Substitutions in a minibinder against an HK97 gp10 family phage protein

The target was an HK97 gp10 family phage protein: MSKPTDTAQFLEDLNGGAFISQIGHALSEVAAGVVDHGKAGKLVITLDITQIGESSQVKINHKLDYKVPTKRGTRSENTRLDTPMHVGTGGSITMFPEKHDQLFSREEAPISPRT

The starting binder was: GNPPPSATEPAEVDIPPQLAPYIERERVEVEGVNELRLTLFYKGGTVETKDLRPKAKRNDDGTYTLTATYEKNGLTLKIKHTVKFTDEELKENQ

All structures and outcomes here were computed predictions, not measurements.

1. With p.Arg25Ala/p.Glu31Asp, the binder's predicted hold on the target loosened greatly. In the starting parent sequence, binder Arg25, on strand 2, formed a salt bridge with target Glu77 and lay against target Thr79, while binder Glu31 touched target Arg72. No reliable complex emerged, and the cost of shortening each side chain could not be separated.

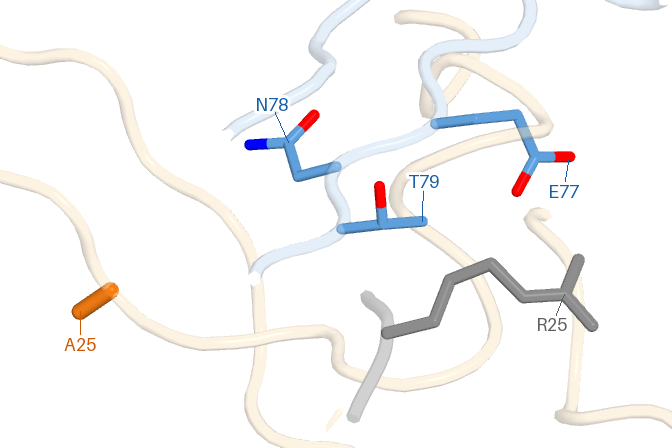
p.Arg25Ala overlaid on the parent's pose, with the old side chain gray, the new one orange, and target Glu77, Asn78 and Thr79 blue. The close-ups each come from a single predicted structure, whose polar contacts are dashed; only those that persist from model to model count as bonds in the text.

2. The p.Glu29Tyr design was predicted to associate less readily than the parent sequence. Binder Glu29, on strand 2, had rested against target Arg75. The variant's placement was uncertain, but an acid plausibly suited that positive neighbour better than a neutral ring.

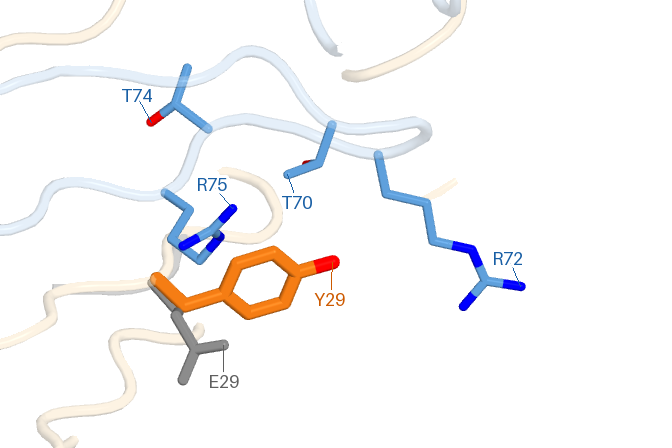
p.Glu29Tyr with target Thr70, Arg72, Thr74 and Arg75.

3. Introducing p.Glu9Phe compromised the predicted affinity. Binder Glu9, in a loop, had leaned on target Lys42 and formed a salt bridge with it. Phenylalanine cannot pair charges, a likely cost, though its own contacts could not be established.

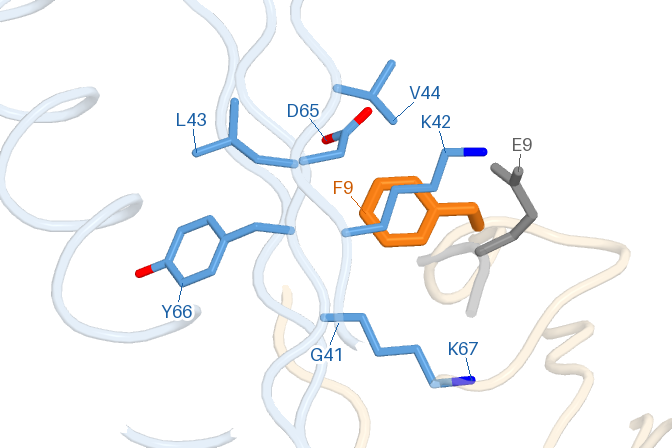
p.Glu9Phe overlaid on the parent's pose, near target Lys42, Val44 and Lys67.

4. For p.Ala11Leu, the prediction was weaker binding than the parent sequence. Binder Ala11, in the same loop, had hydrogen-bonded through its backbone to target Ser76 and Asn78. Leucine may have crowded this close approach, but the model was too uncertain to show it.

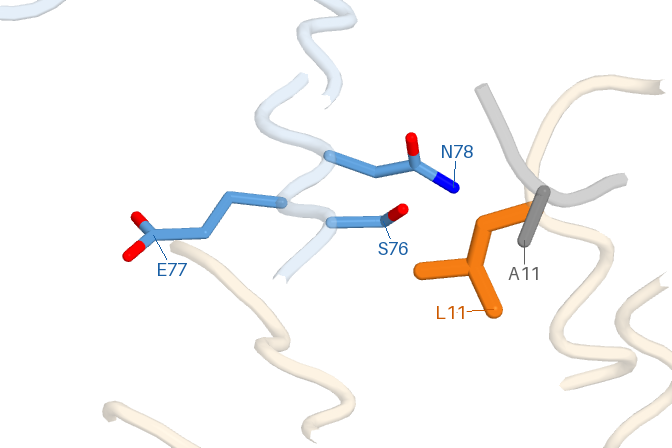
p.Ala11Leu with target Ser76, Glu77 and Asn78.

5. With p.Val83Asn, the modelled hold tightened. Binder Val83, on strand 7, had simply rested on target Thr74, whereas asparagine hydrogen-bonded to both target Thr74 and Lys67. An amide apparently suited this polar patch better than a hydrocarbon. This design became the parent sequence.

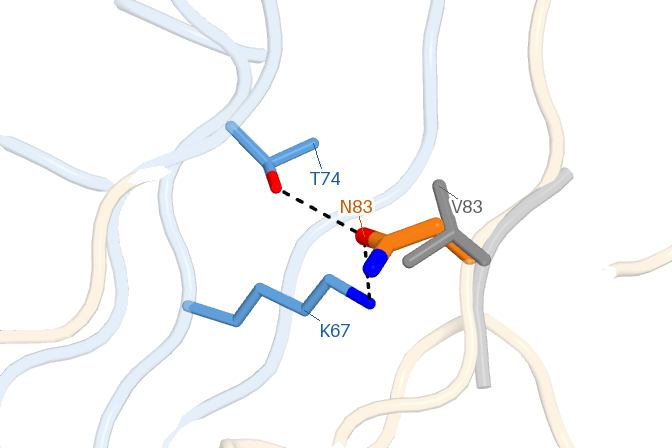
p.Val83Asn with target Lys67 and Thr74.

6. The p.Arg27Asn design was expected to associate less readily than its parent. Binder Arg27, on strand 2, had contacted target Arg75 and Glu77, forming a salt bridge with the latter. Asparagine gave no dependable arrangement, suggesting that the bridge and packing outweighed any repulsion between the arginines.

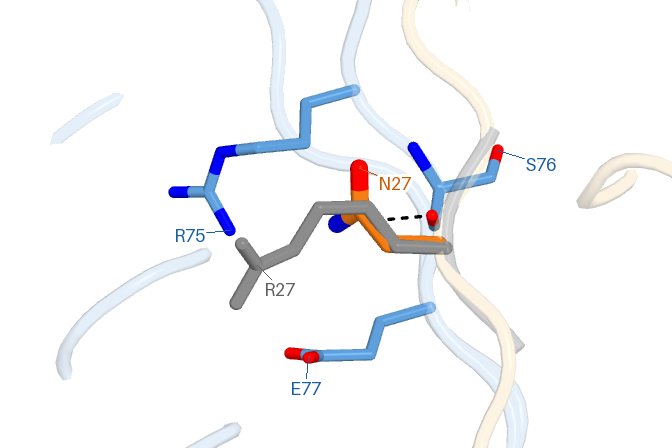
p.Arg27Asn with target Arg75, Ser76 and Glu77.

7. Introducing p.Glu31Val reduced the computed affinity. In the current parent, binder Glu31 both touched target Arg72 and formed a salt bridge with it. Valine kept only the packing, so the charge probably mattered.

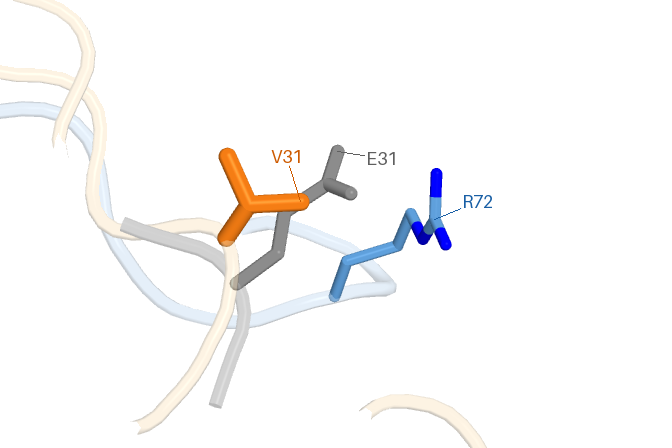
p.Glu31Val with target Arg72.

8. For p.Ala11Ile, predicted binding was weaker than the parent's. Isoleucine pressed against target Ser76, but the backbone hydrogen bonds to target Ser76 and Asn78 disappeared. Binder Glu9, Pro10 and His81 also lost packing against target Lys42, Tyr66 and Lys67, respectively, as though the extra bulk had displaced the loop.

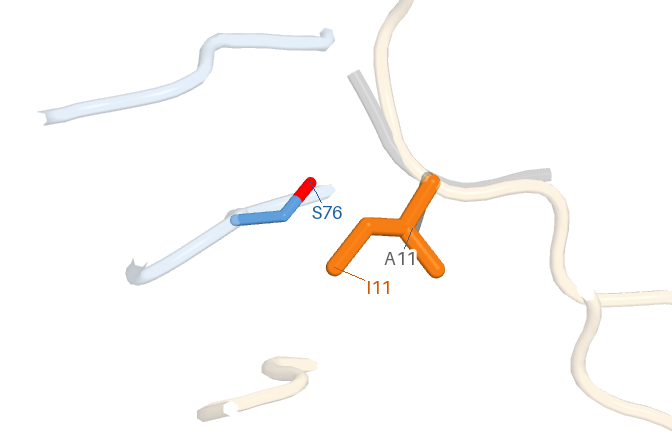
p.Ala11Ile with target Ser76.

9. With p.His81Asp, the predicted hold tightened greatly. Binder His81, on strand 7, had touched and hydrogen-bonded to target Lys67. Aspartate formed a salt bridge instead, likely a better match for that positive charge. Elsewhere, binder Ala7 gained contacts with target Ala40, Gly41 and Lys42, while binder Glu9 lost its packing against Lys42. The substitution was carried forward.

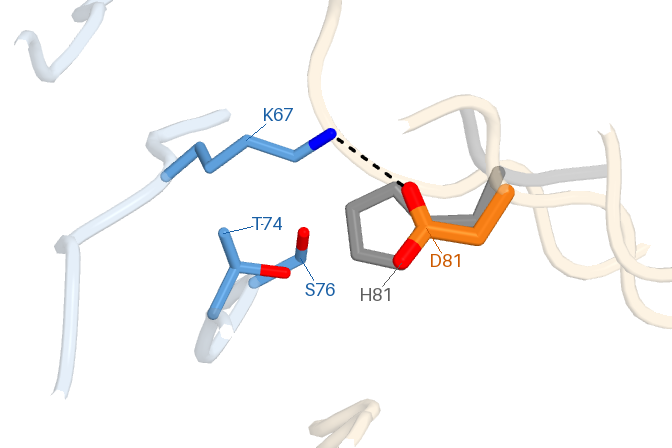
p.His81Asp with target Lys67, Thr74 and Ser76.

10. The p.Arg27Tyr design was predicted to associate far less readily than the parent sequence, and it could not be placed reliably. Like asparagine earlier, tyrosine lacked the charge to pair with target Glu77, and a large side chain alone was apparently no replacement.

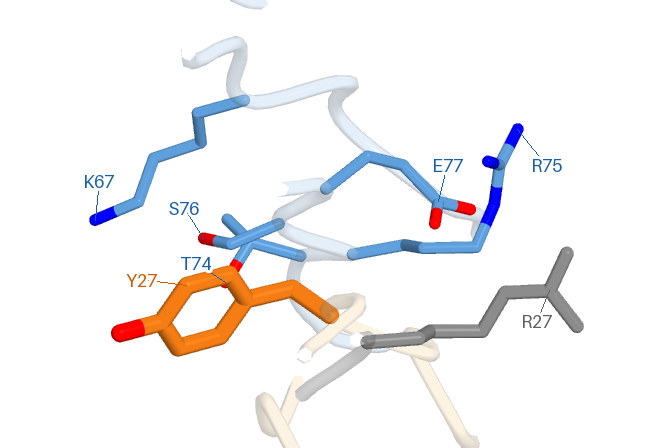
p.Arg27Tyr overlaid on the parent's pose, near target Arg75, Ser76 and Glu77.

11. Introducing p.Glu26Phe compromised the modelled affinity. This strand 2 position kept its backbone pairing and packing with target Asn78. However, binder Ala11, Thr82 and Asn83 lost hydrogen bonds to target Asn78, Lys67 and Thr74, respectively. The ring may have shifted the binder's seating, since the local contacts did not explain the loss.

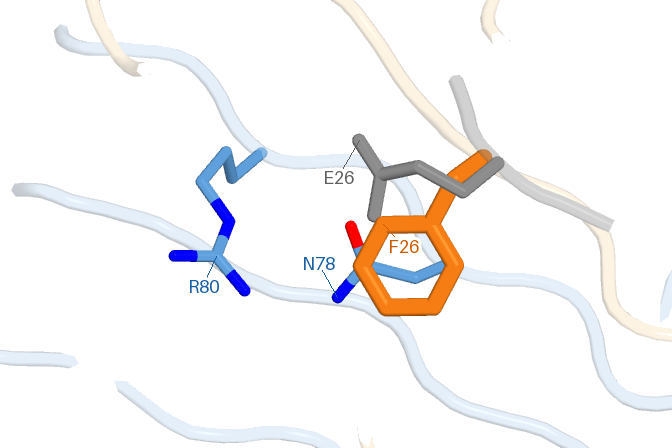
p.Glu26Phe with target Asn78 and Arg80.

12. For p.Glu26Ser/p.Glu92Tyr, the prediction was improved binding. Binder Ser26 kept the backbone bond to target Asn78 but gave up the packing. Binder Tyr92, in a loop, settled against target Arg72, where glutamate had made no lasting target contact. Binder Thr8 gained packing against target Ala40 and Lys42, and binder Ala7 traded its contacts in that region for a backbone bond to target Lys67. Aromatic rings often pack well against arginine, but neither substitution was tested alone. Both entered the parent sequence.

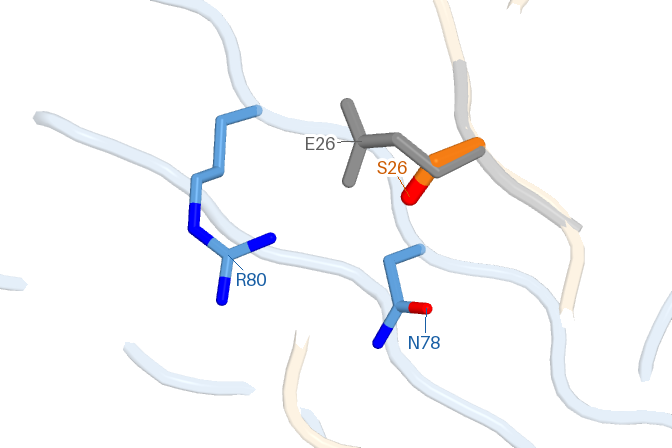
p.Glu26Ser with target Asn78 and Arg80.

13. With p.Pro10Tyr, the computed hold loosened sharply. Binder Pro10 had nestled against target Val44, Asp65, Tyr66 and Lys67. No trustworthy complex emerged with tyrosine. Proline's compact ring probably both fitted this surface and stiffened the loop.

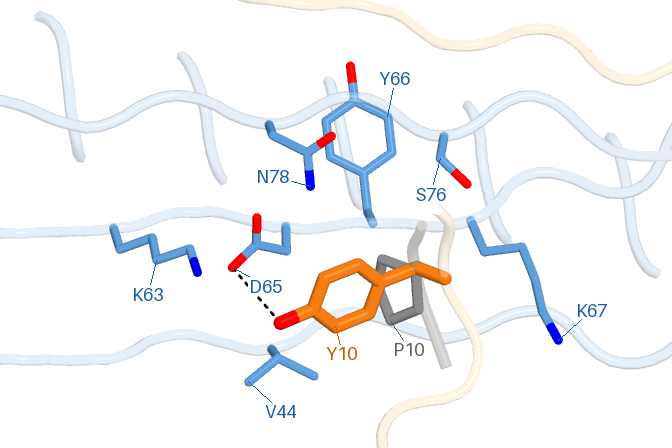
p.Pro10Tyr with target Val44, Asp65, Tyr66 and Lys67.

14. The p.Pro10Thr/p.Ser26Ile design was expected to associate far less readily than its parent, and its contacts were uncertain. Losing proline's packing could explain this, but so could added bulk beside target Asn78, where phenylalanine had also fared worse.

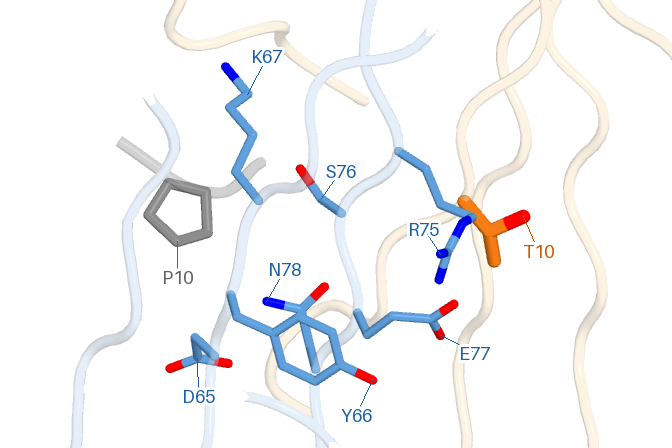
p.Pro10Thr overlaid on the parent's pose, near target Asp65, Tyr66 and Lys67.

15. Introducing p.Val30Ile left the predicted affinity about the same. Either residue on binder strand 2 paired with target Thr74 through the backbone, a bond that presumably gained nothing from an extra carbon. Binder Glu31 picked up a salt bridge to target Arg72 without clear benefit, and the parent sequence was retained.

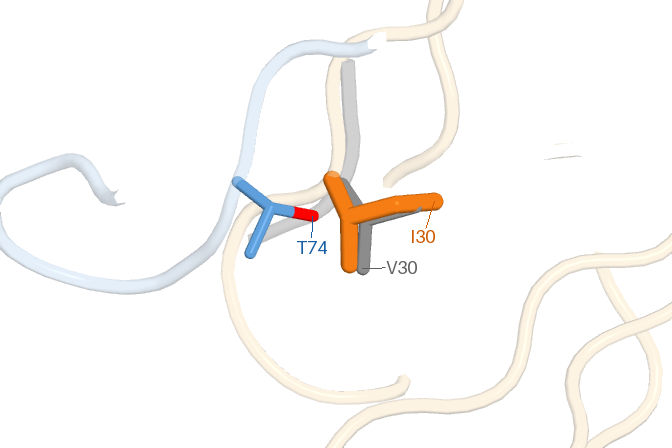
p.Val30Ile with target Thr74.

16. For p.Ala11Ile, now made in the updated parent sequence, predicted binding was far weaker. This time the backbone bonds to target Ser76 and Asn78 survived, but binder Ala7 lost its bond to target Lys67 and binder Thr8 left target Ala40 and Lys42. Binder Pro10 gained contact with target Lys42, and binder Glu12 paired with target Lys63 while nearing the like-charged target Asp65. Again, bulk seemed to rearrange the loop.

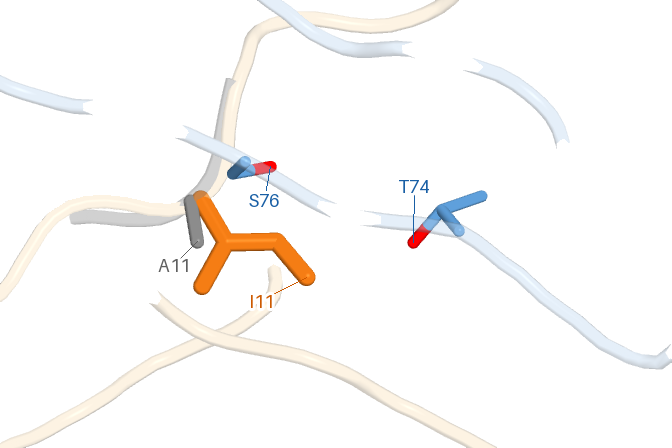
p.Ala11Ile with target Thr74 and Ser76.

17. With p.Glu24Asn, the modelled hold loosened greatly. Binder Glu24, on strand 2, had only grazed target Thr79 and Arg80, and asparagine brushed those and target Asn78. Binder Ala7 shifted from target Lys67 back to Ala40, Gly41 and Lys42, and binder Thr8 lost its packing. These contacts did not clearly explain so large a drop.

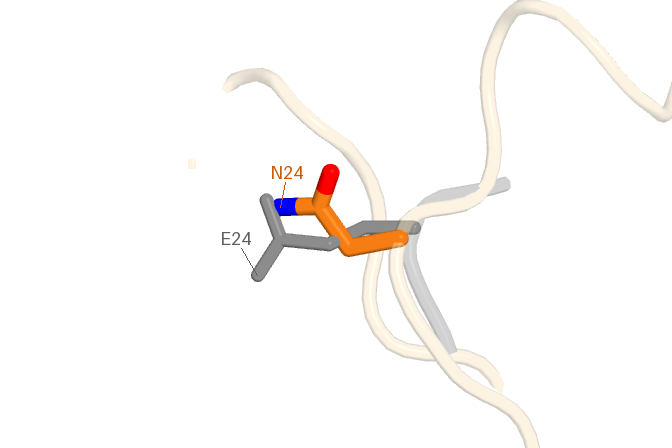
p.Glu24Asn, with no target residue close enough to be drawn.

The best design was design 12, carrying p.Glu26Ser/p.His81Asp/p.Val83Asn/p.Glu92Tyr, and it was predicted to bind far better than the start: GNPPPSATEPAEVDIPPQLAPYIERSRVEVEGVNELRLTLFYKGGTVETKDLRPKAKRNDDGTYTLTATYEKNGLTLKIKDTNKFTDEELKYNQ

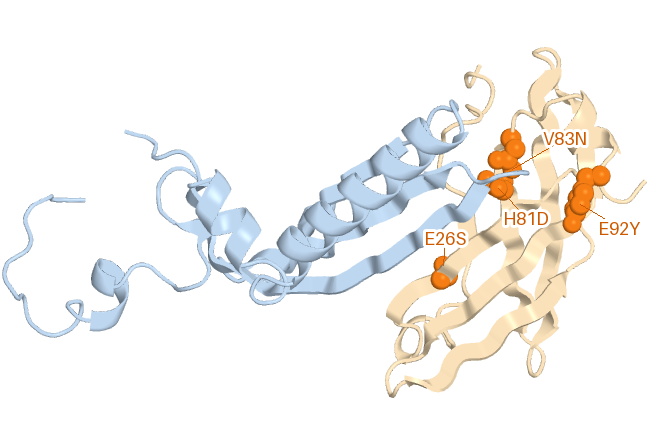
The final complex, with the target pale blue, the binder pale orange and the substituted side chains as orange spheres.

Overall, the predictions favored a binder that paired its strand 2 backbone with the target at Arg72, Thr74, Ser76 and Asn78, and matched the surrounding charges. That meant arginines at binder positions 25 and 27 for target Glu77, and glutamates at 9, 29 and 31 for target Lys42, Arg75 and Arg72, respectively. The clearest gains came from short polar side chains facing target Lys67: an acid at binder position 81 and an amide at 83. Binder Ser26 and Tyr92 were supported only as a pair.

In the binder's loop, the predictions favored a rigid Pro10 and a small Ala11. They disfavored bulky residues at 11 or 26, replacing the proline, and exchanging paired charges for neutral side chains. They also favored keeping binder Glu24, despite how little it touched the target.